# Fitting a minibinder to a helix of glutamates and alanines

A helix rich in glutamate and alanine is an awkward surface to bind. Its alanines offer only shallow nonpolar patches, and its glutamates carry negative charges that are costly to take out of water. That is the problem posed by this site on a tail fiber assembly protein from Salmonella enterica. All the structures and shifts in binding described here come from computation, not experiment.

Target sequence: RSSDLMQGQVDGKYIEHRKGGPVLVEHREYTPEELVAQAEARKAELLAEAESVIAPLARAVKLKIATDEEIKRLEAWELYSVMVNRVDTANPDWPEKPAQI

Starting binder: SLEEAFEIVREMRELFGAQYILSMELLAENAGDMTEQQIAIAERVIEAKYKLLTLQLKRLEEDLEEEAKEEQQ

The 73-residue minibinder begins with its second helix lying along the target's helix, reaching from target Glu51 to a loop that holds target Arg28. Each round makes substitutions in the template, meaning the best binder so far.

## Round 1

Q: What do M12I, A48I, Q56M and E67D do together?

A: The modelled interface deteriorates, and the template stays. Of the original binder residues, only Ala48 has a steady partner, target Ala41. A branched isoleucine may crowd that spot, but the variant cannot be placed reliably, and no single substitution can be blamed.

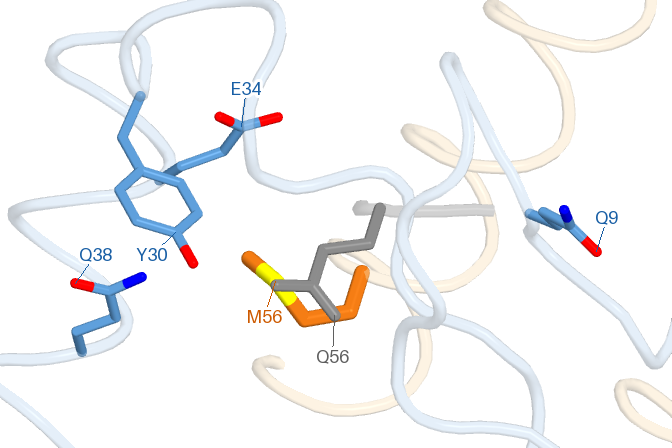
Q56M near target Gln9, Tyr30, Glu34 and Gln38, with the old side chain gray, the new one orange and target residues blue. Dashes in these pictures mark polar contacts in a single prediction; only those that persist from model to model count as bonds in the text.

## Round 2

Q: How does the combination of I41Y, Q56M, R59Y and E67Y fare?

A: It is predicted to diminish binding sharply and is dropped. In the template, binder Ile41 rests against target Ala48 and Glu51, while binder Arg59 forms a salt bridge with target Glu34. Tyrosine cannot supply that positive charge, one possible reason the variant finds no convincing position.

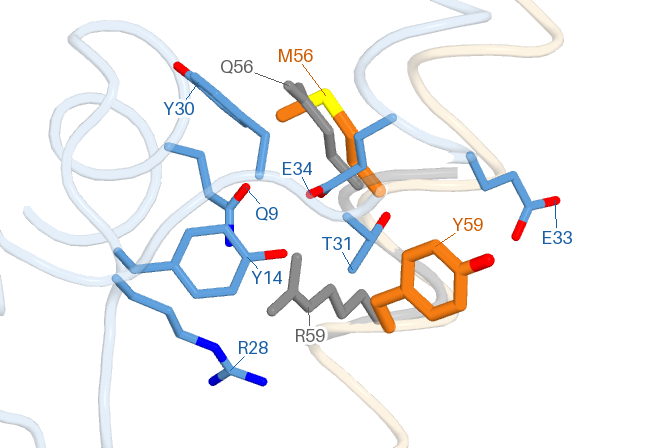
R59Y and Q56M overlaid on the earlier pose, near target Arg28, Tyr30, Thr31 and Glu34.

## Round 3

Q: What happens with L15E, in the binder's first helix?

A: Predicted binding is about the same, so the template stands. Binder Leu15 has no lasting contact, whereas the glutamate meets target Met6 in a shifted pose. An added contact need not bring a net gain.

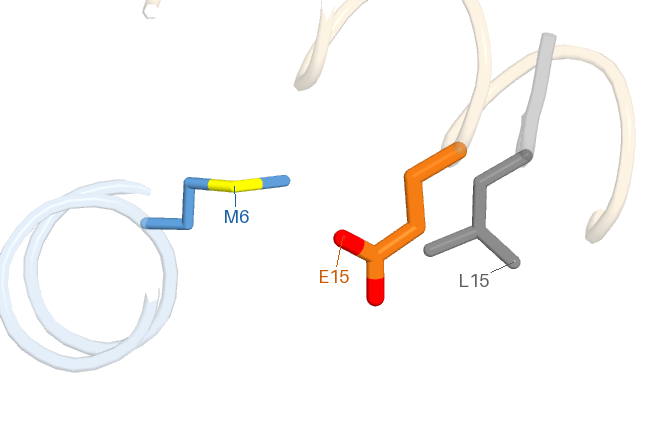
L15E beside target Met6.

## Round 4

Q: What comes of lengthening a nonpolar side chain with V45M?

A: The modelled interface deteriorates, and valine stays. Binder Val45 sits against target Ala44 and Glu45, while the methionine variant has no dependable placement. A longer, more flexible chain may fit poorly where the helices run close together.

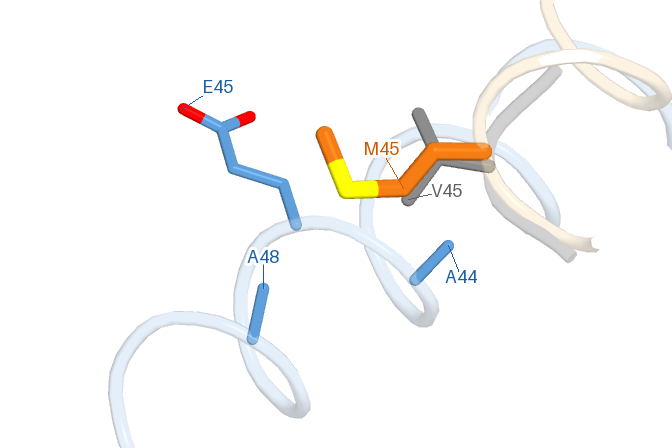
V45M with target Ala44, Glu45 and Ala48.

## Round 5

Q: How does the binder respond to Q38Y?

A: This substitution is predicted to diminish binding and is left behind. Binder Gln38 lies against target Glu51. A rigid aromatic ring may suit that charged neighbor less than a flexible amide does, although the variant's pose is too uncertain to tell.

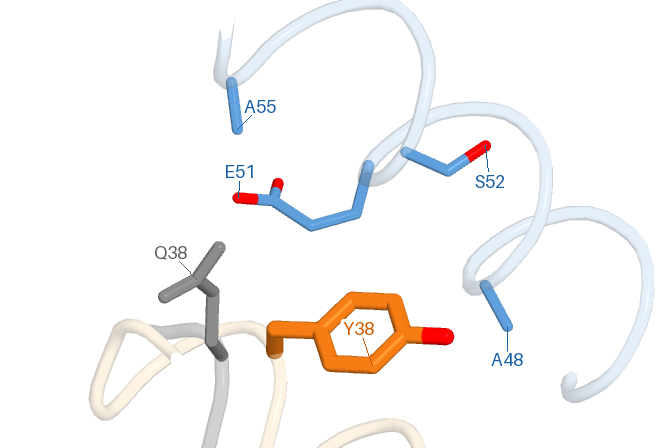
Q38Y among target Ala48, Glu51, Ser52 and Ala55.

## Round 6

Q: What does A48K do in the middle of the interface?

A: The modelled interface improves, and this becomes the template. Binder Ala48 touches only target Ala41. With a shift in pose, lysine lies across target Glu40, Ala41 and Ala44 and forms a salt bridge with Glu40.

The likely explanation is that lysine serves both sides of this site's chemistry. Its hydrocarbon stem covers the alanine methyl groups, while its charged tip pairs with the glutamate beside them.

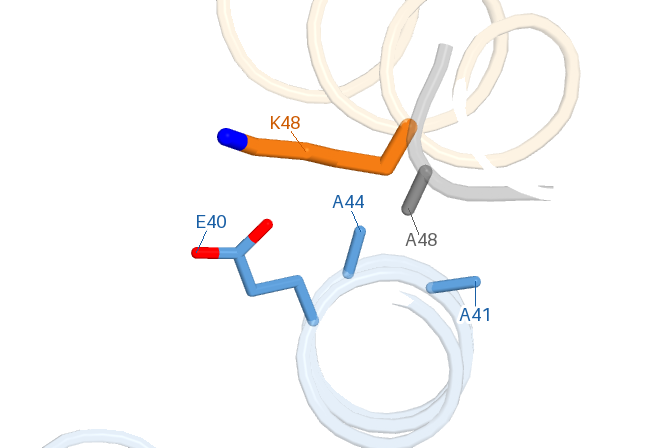
A48K with target Glu40, Ala41 and Ala44.

## Round 7

Q: What follows from pairing Q37N with Q38H?

A: The pair is predicted to diminish binding and is not kept. Binder Gln37 hydrogen-bonds to target Glu51, which the shorter asparagine seems unable to reach, while binder His38 preserves the packing against Glu51. The pose also moves, bringing binder Leu60 to target Ile15 and taking binder Arg44 off target Ala44, so the lost bond may be only part of the cause.

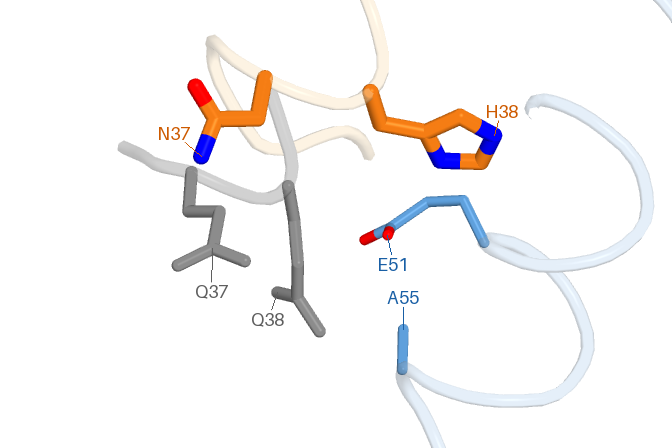
Q38H and Q37N near target Glu51 and Ala55.

## Round 8

Q: What about another lysine, through L55K?

A: The modelled interface deteriorates badly, so leucine remains. Binder Leu55 nestles against target Glu33 and Glu34, and the lysine variant has no credible pose. Those acidic neighbors might seem to invite a positive charge, but glutamates have hydrocarbon stems too, and leucine probably contributes by covering them.

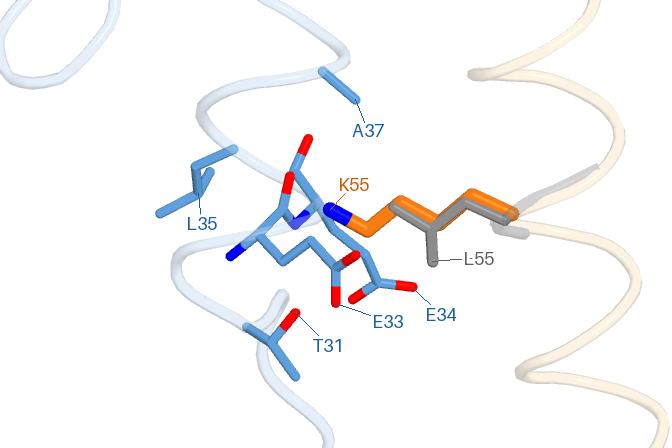
L55K overlaid on the earlier pose, near target Thr31, Glu33, Glu34 and Ala37.

## Round 9

Q: What is the effect of F16K, back in the first helix?

A: It is predicted to boost binding and joins the template. Neither side chain touches the target steadily, so local contacts do not explain the gain. The effect may come through a shifted pose: binder Arg59 gains a hydrogen bond to the backbone of target Arg28 and packing against target Tyr30, and binder Glu62 pairs with Arg28. Meanwhile, binder Arg44 and Lys49 lose packing along the target helix.

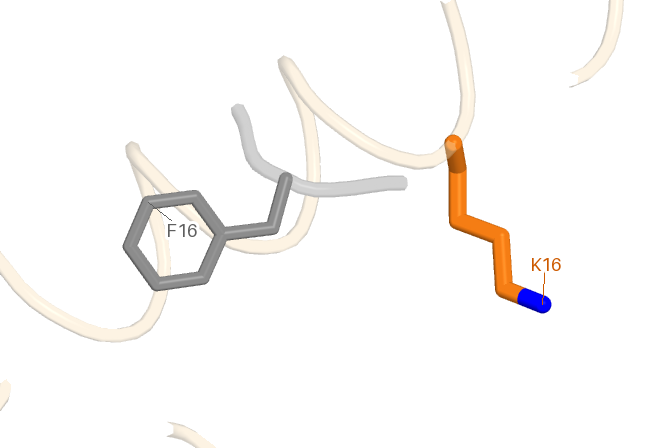
F16K with the old binder laid onto the new pose and no target residue near enough to draw.

## Round 10

Q: Where do E4V, V45T, R59F and L60F lead?

A: The modelled interface deteriorates steeply, and the template is unchanged. Binder Arg59 hydrogen-bonds to the target's loop backbone and pairs with target Glu34, tasks a phenyl ring cannot perform. Threonine also puts a hydroxyl where binder Val45 meets target Ala44. Both are plausible costs, but the substitutions come together and yield no trustworthy pose.

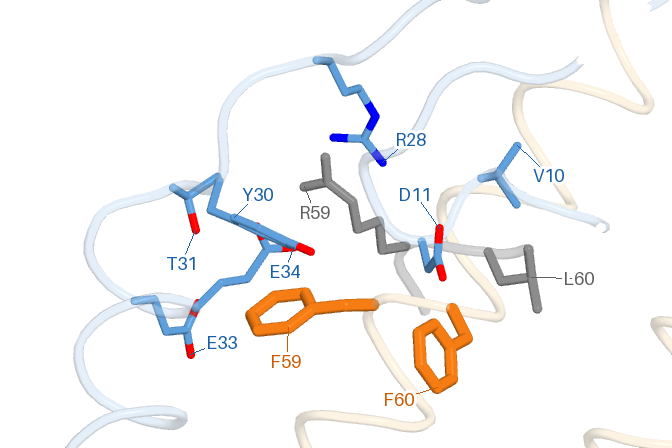
R59F and L60F overlaid on the earlier pose, near target Arg28, Tyr30, Thr31 and Glu34.

## Round 11

Q: How do I39V, L52V, L60D and E67A work out?

A: Together they are predicted to boost binding, and all are carried forward. The smaller binder Val52 keeps target Ala37 and Gln38 as partners but gives up Ala41. Binder Asp60 makes a salt bridge with target Arg28, where leucine had no stable contact, and binder positions 39 and 67 remain unengaged.

As the pose adjusts, binder Lys49 regains target Glu45, while binder Glu62 loses its bridge to Arg28. The credit belongs to the set as a whole.

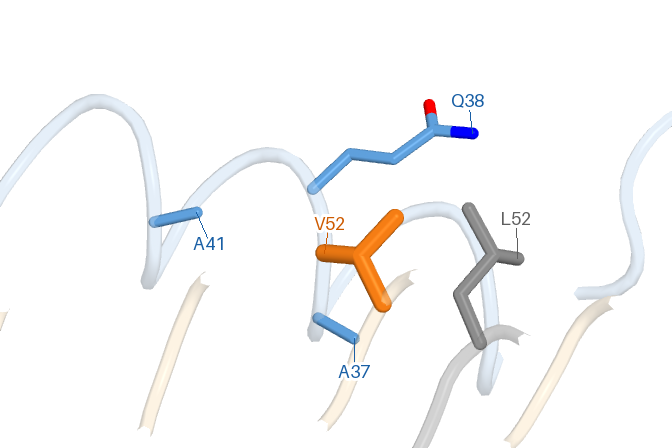
L52V with target Ala37, Gln38 and Ala41, the old binder laid onto the new pose.

## Round 12

Q: What changes with E47K and L53V?

A: The modelled interface improves, giving a new template. Neither binder position holds a target contact before or after, so the cause is unclear. Swapping glutamate for lysine may help near an acidic target. In the altered pose, binder Arg44 returns to target Ala44, binder Arg59 moves its hydrogen bond from the backbone of target Glu29 to that of Arg28, and binder Asp60 loses its salt bridge.

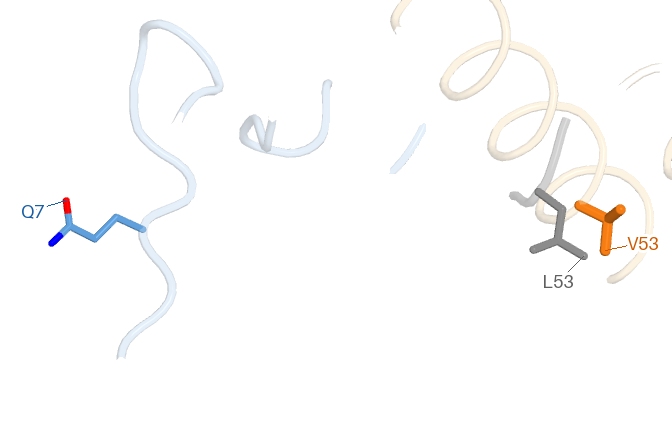
L53V near target Gln7.

## Round 13

Q: What happens when Q37R and Q56R add arginines?

A: They are predicted to diminish binding greatly and are discarded. Binder Gln37 only grazes target Glu51, and binder Gln56 just brushes target Tyr30, yet the variant cannot be positioned with confidence. Extra positive charge is evidently no general recipe for this surface.

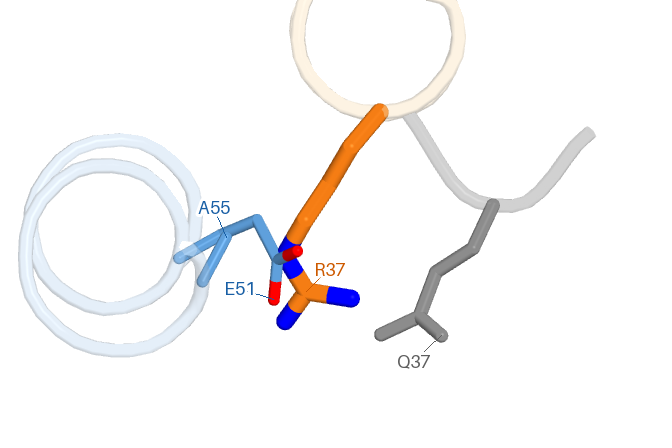
Q37R overlaid on the earlier pose, near target Glu51 and Ala55.

## Round 14

Q: What does Q56R do by itself?

A: The modelled interface again deteriorates severely, and glutamine stays. This substitution alone is enough to leave the pose unresolved. The faint contact between binder Gln56 and target Tyr30 does not explain so large a loss, though arginine's size or charge may be hard to accommodate there.

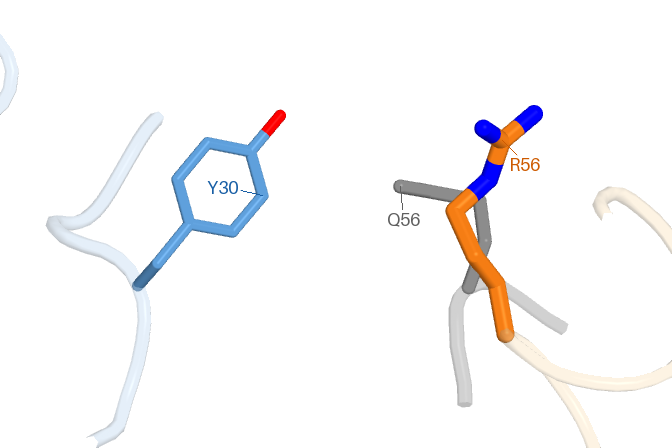
Q56R overlaid on the earlier pose, beside target Tyr30.

## Round 15

Q: How does E70R, a charge reversal near the binder's end, play out?

A: The modelled interface is essentially unchanged, and the template is retained. Neither residue engages the target consistently. Binder Arg44 is no longer close to the like charge of target Lys43, but that brings no evident benefit.

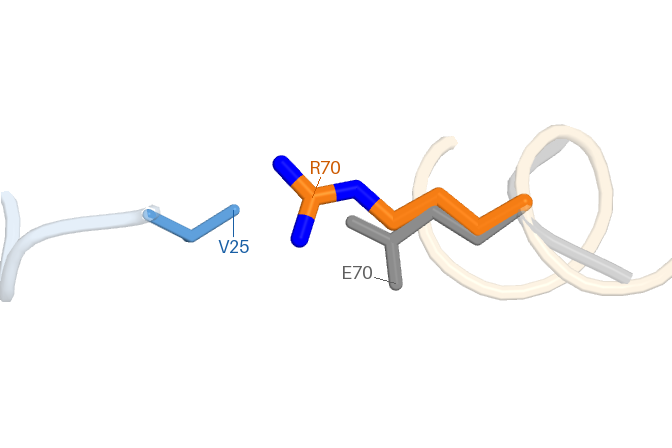
E70R near target Val25, the old binder laid onto the new pose.

## Round 16

Q: What results from Q37E, V39A, K48A and L57A?

A: This set is predicted to diminish binding substantially and is not adopted. Returning binder Lys48 to alanine removes the salt bridge with target Glu40 and leaves only the packing against target Ala41. That reverses round 6 and probably contributes, though the other substitutions may too. Binder Glu37 brings a like charge near target Glu51, and the shifted pose separates binder Glu62 from target Arg28.

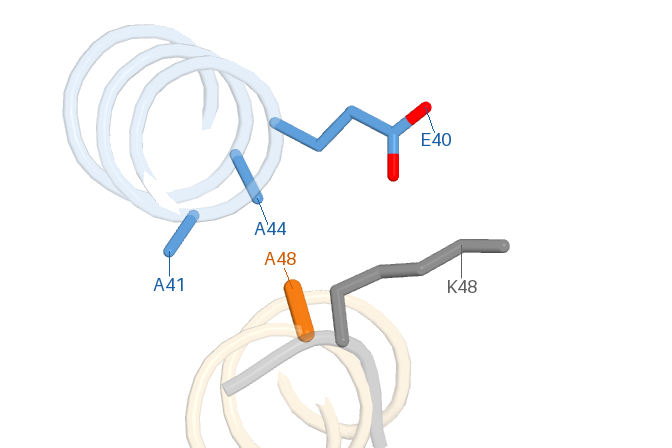
K48A with target Glu40, Ala41 and Ala44, the old binder laid onto the new pose.

## Round 17

Q: How does Q56R behave alongside K69A?

A: The modelled interface deteriorates markedly, so neither is kept. Binder Lys69 has no regular target partner, binder Gln56 only skims target Tyr30, and no reliable pose emerges. Given round 14, the arginine is the likely cause.

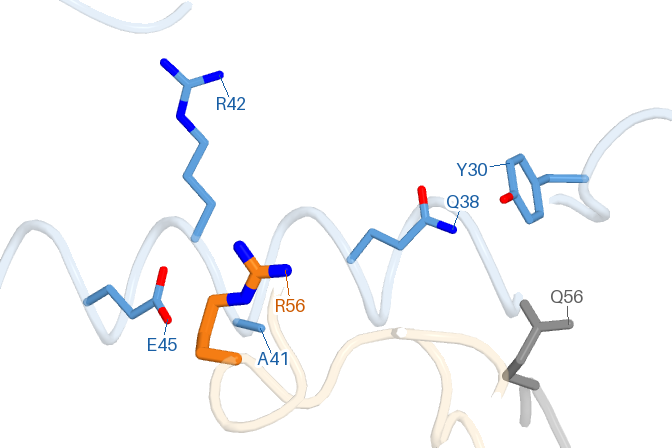
Q56R overlaid on the earlier pose, with target Tyr30, Gln38, Ala41, Arg42 and Glu45.

## Round 18

Q: What do I41L, R59N, E66D and E70R bring?

A: They are predicted to diminish binding heavily, and the template holds. Asparagine is shorter than binder Arg59 and uncharged, so it cannot keep the salt bridge with target Glu34. Leucine also reshapes the side chain facing target Ala48 and Glu51. These look more consequential than the unengaged binder positions 66 and 70, but the variant has no clear pose and the effects cannot be separated.

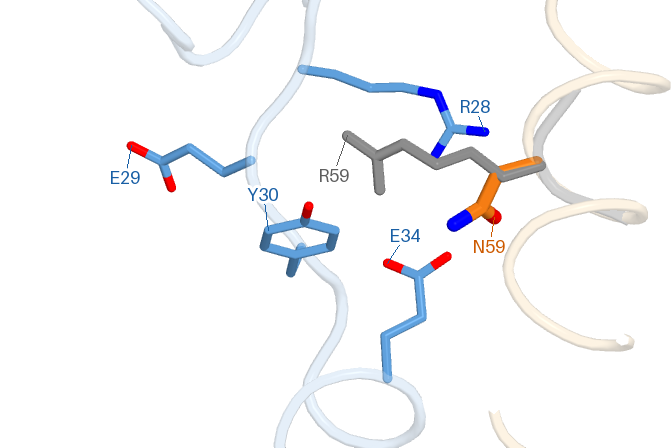
R59N overlaid on the earlier pose, near target Arg28, Glu29, Tyr30 and Glu34.

## What this target wants from a binder

The best design is the template from round 12, carrying F16K, I39V, E47K, A48K, L52V, L53V, L60D and E67A. Its interface is modelled with confidence, and its predicted binding is far better than that of the starting design.

Final binder: SLEEAFEIVREMRELKGAQYILSMELLAENAGDMTEQQVAIAERVIKKKYKVVTLQLKRDEEDLEEAAKEEQQ

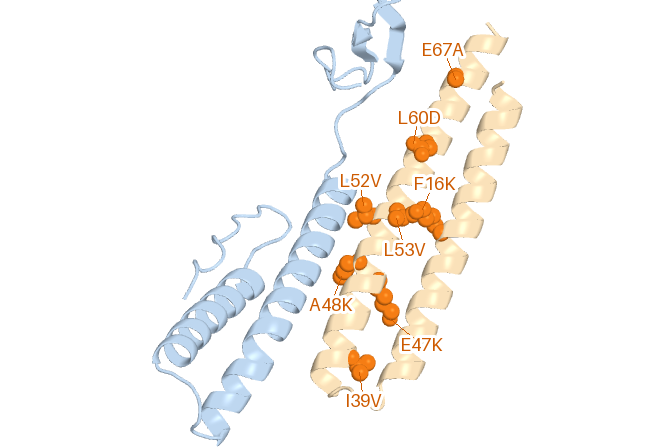
The final complex, with the target pale blue, the binder pale orange and side chains that differ from the start as orange spheres.

The predictions favor a helix with a stripe of aliphatic side chains. Binder Ile41 covers target Ala48 and Glu51, binder Val45 covers target Ala44 and Glu45, binder Val52 meets target Ala37 and Gln38, and binder Leu55 lies against target Glu33 and Glu34.

Around that stripe, they favor charges with specific partners. Binder Lys48, which spans target alanines and pairs with target Glu40, is the clearest case, and binder Lys49 pairs with target Glu45. At the loop, binder Arg59 links target Glu34, Tyr30 and the backbone of Arg28, while binder Glu62 and Asp63 answer the charge of Arg28. Positions outside the interface deserve attention too, as F16K shows.

The predictions disfavor methionine at binder position 45, tyrosine at 38, and especially lysine at 55 or arginine at 56. Every variant that replaces binder Arg59 also fares far worse, though always in company with other substitutions. On this acidic surface, the predicted value of a positive charge depends on where it sits and what it replaces.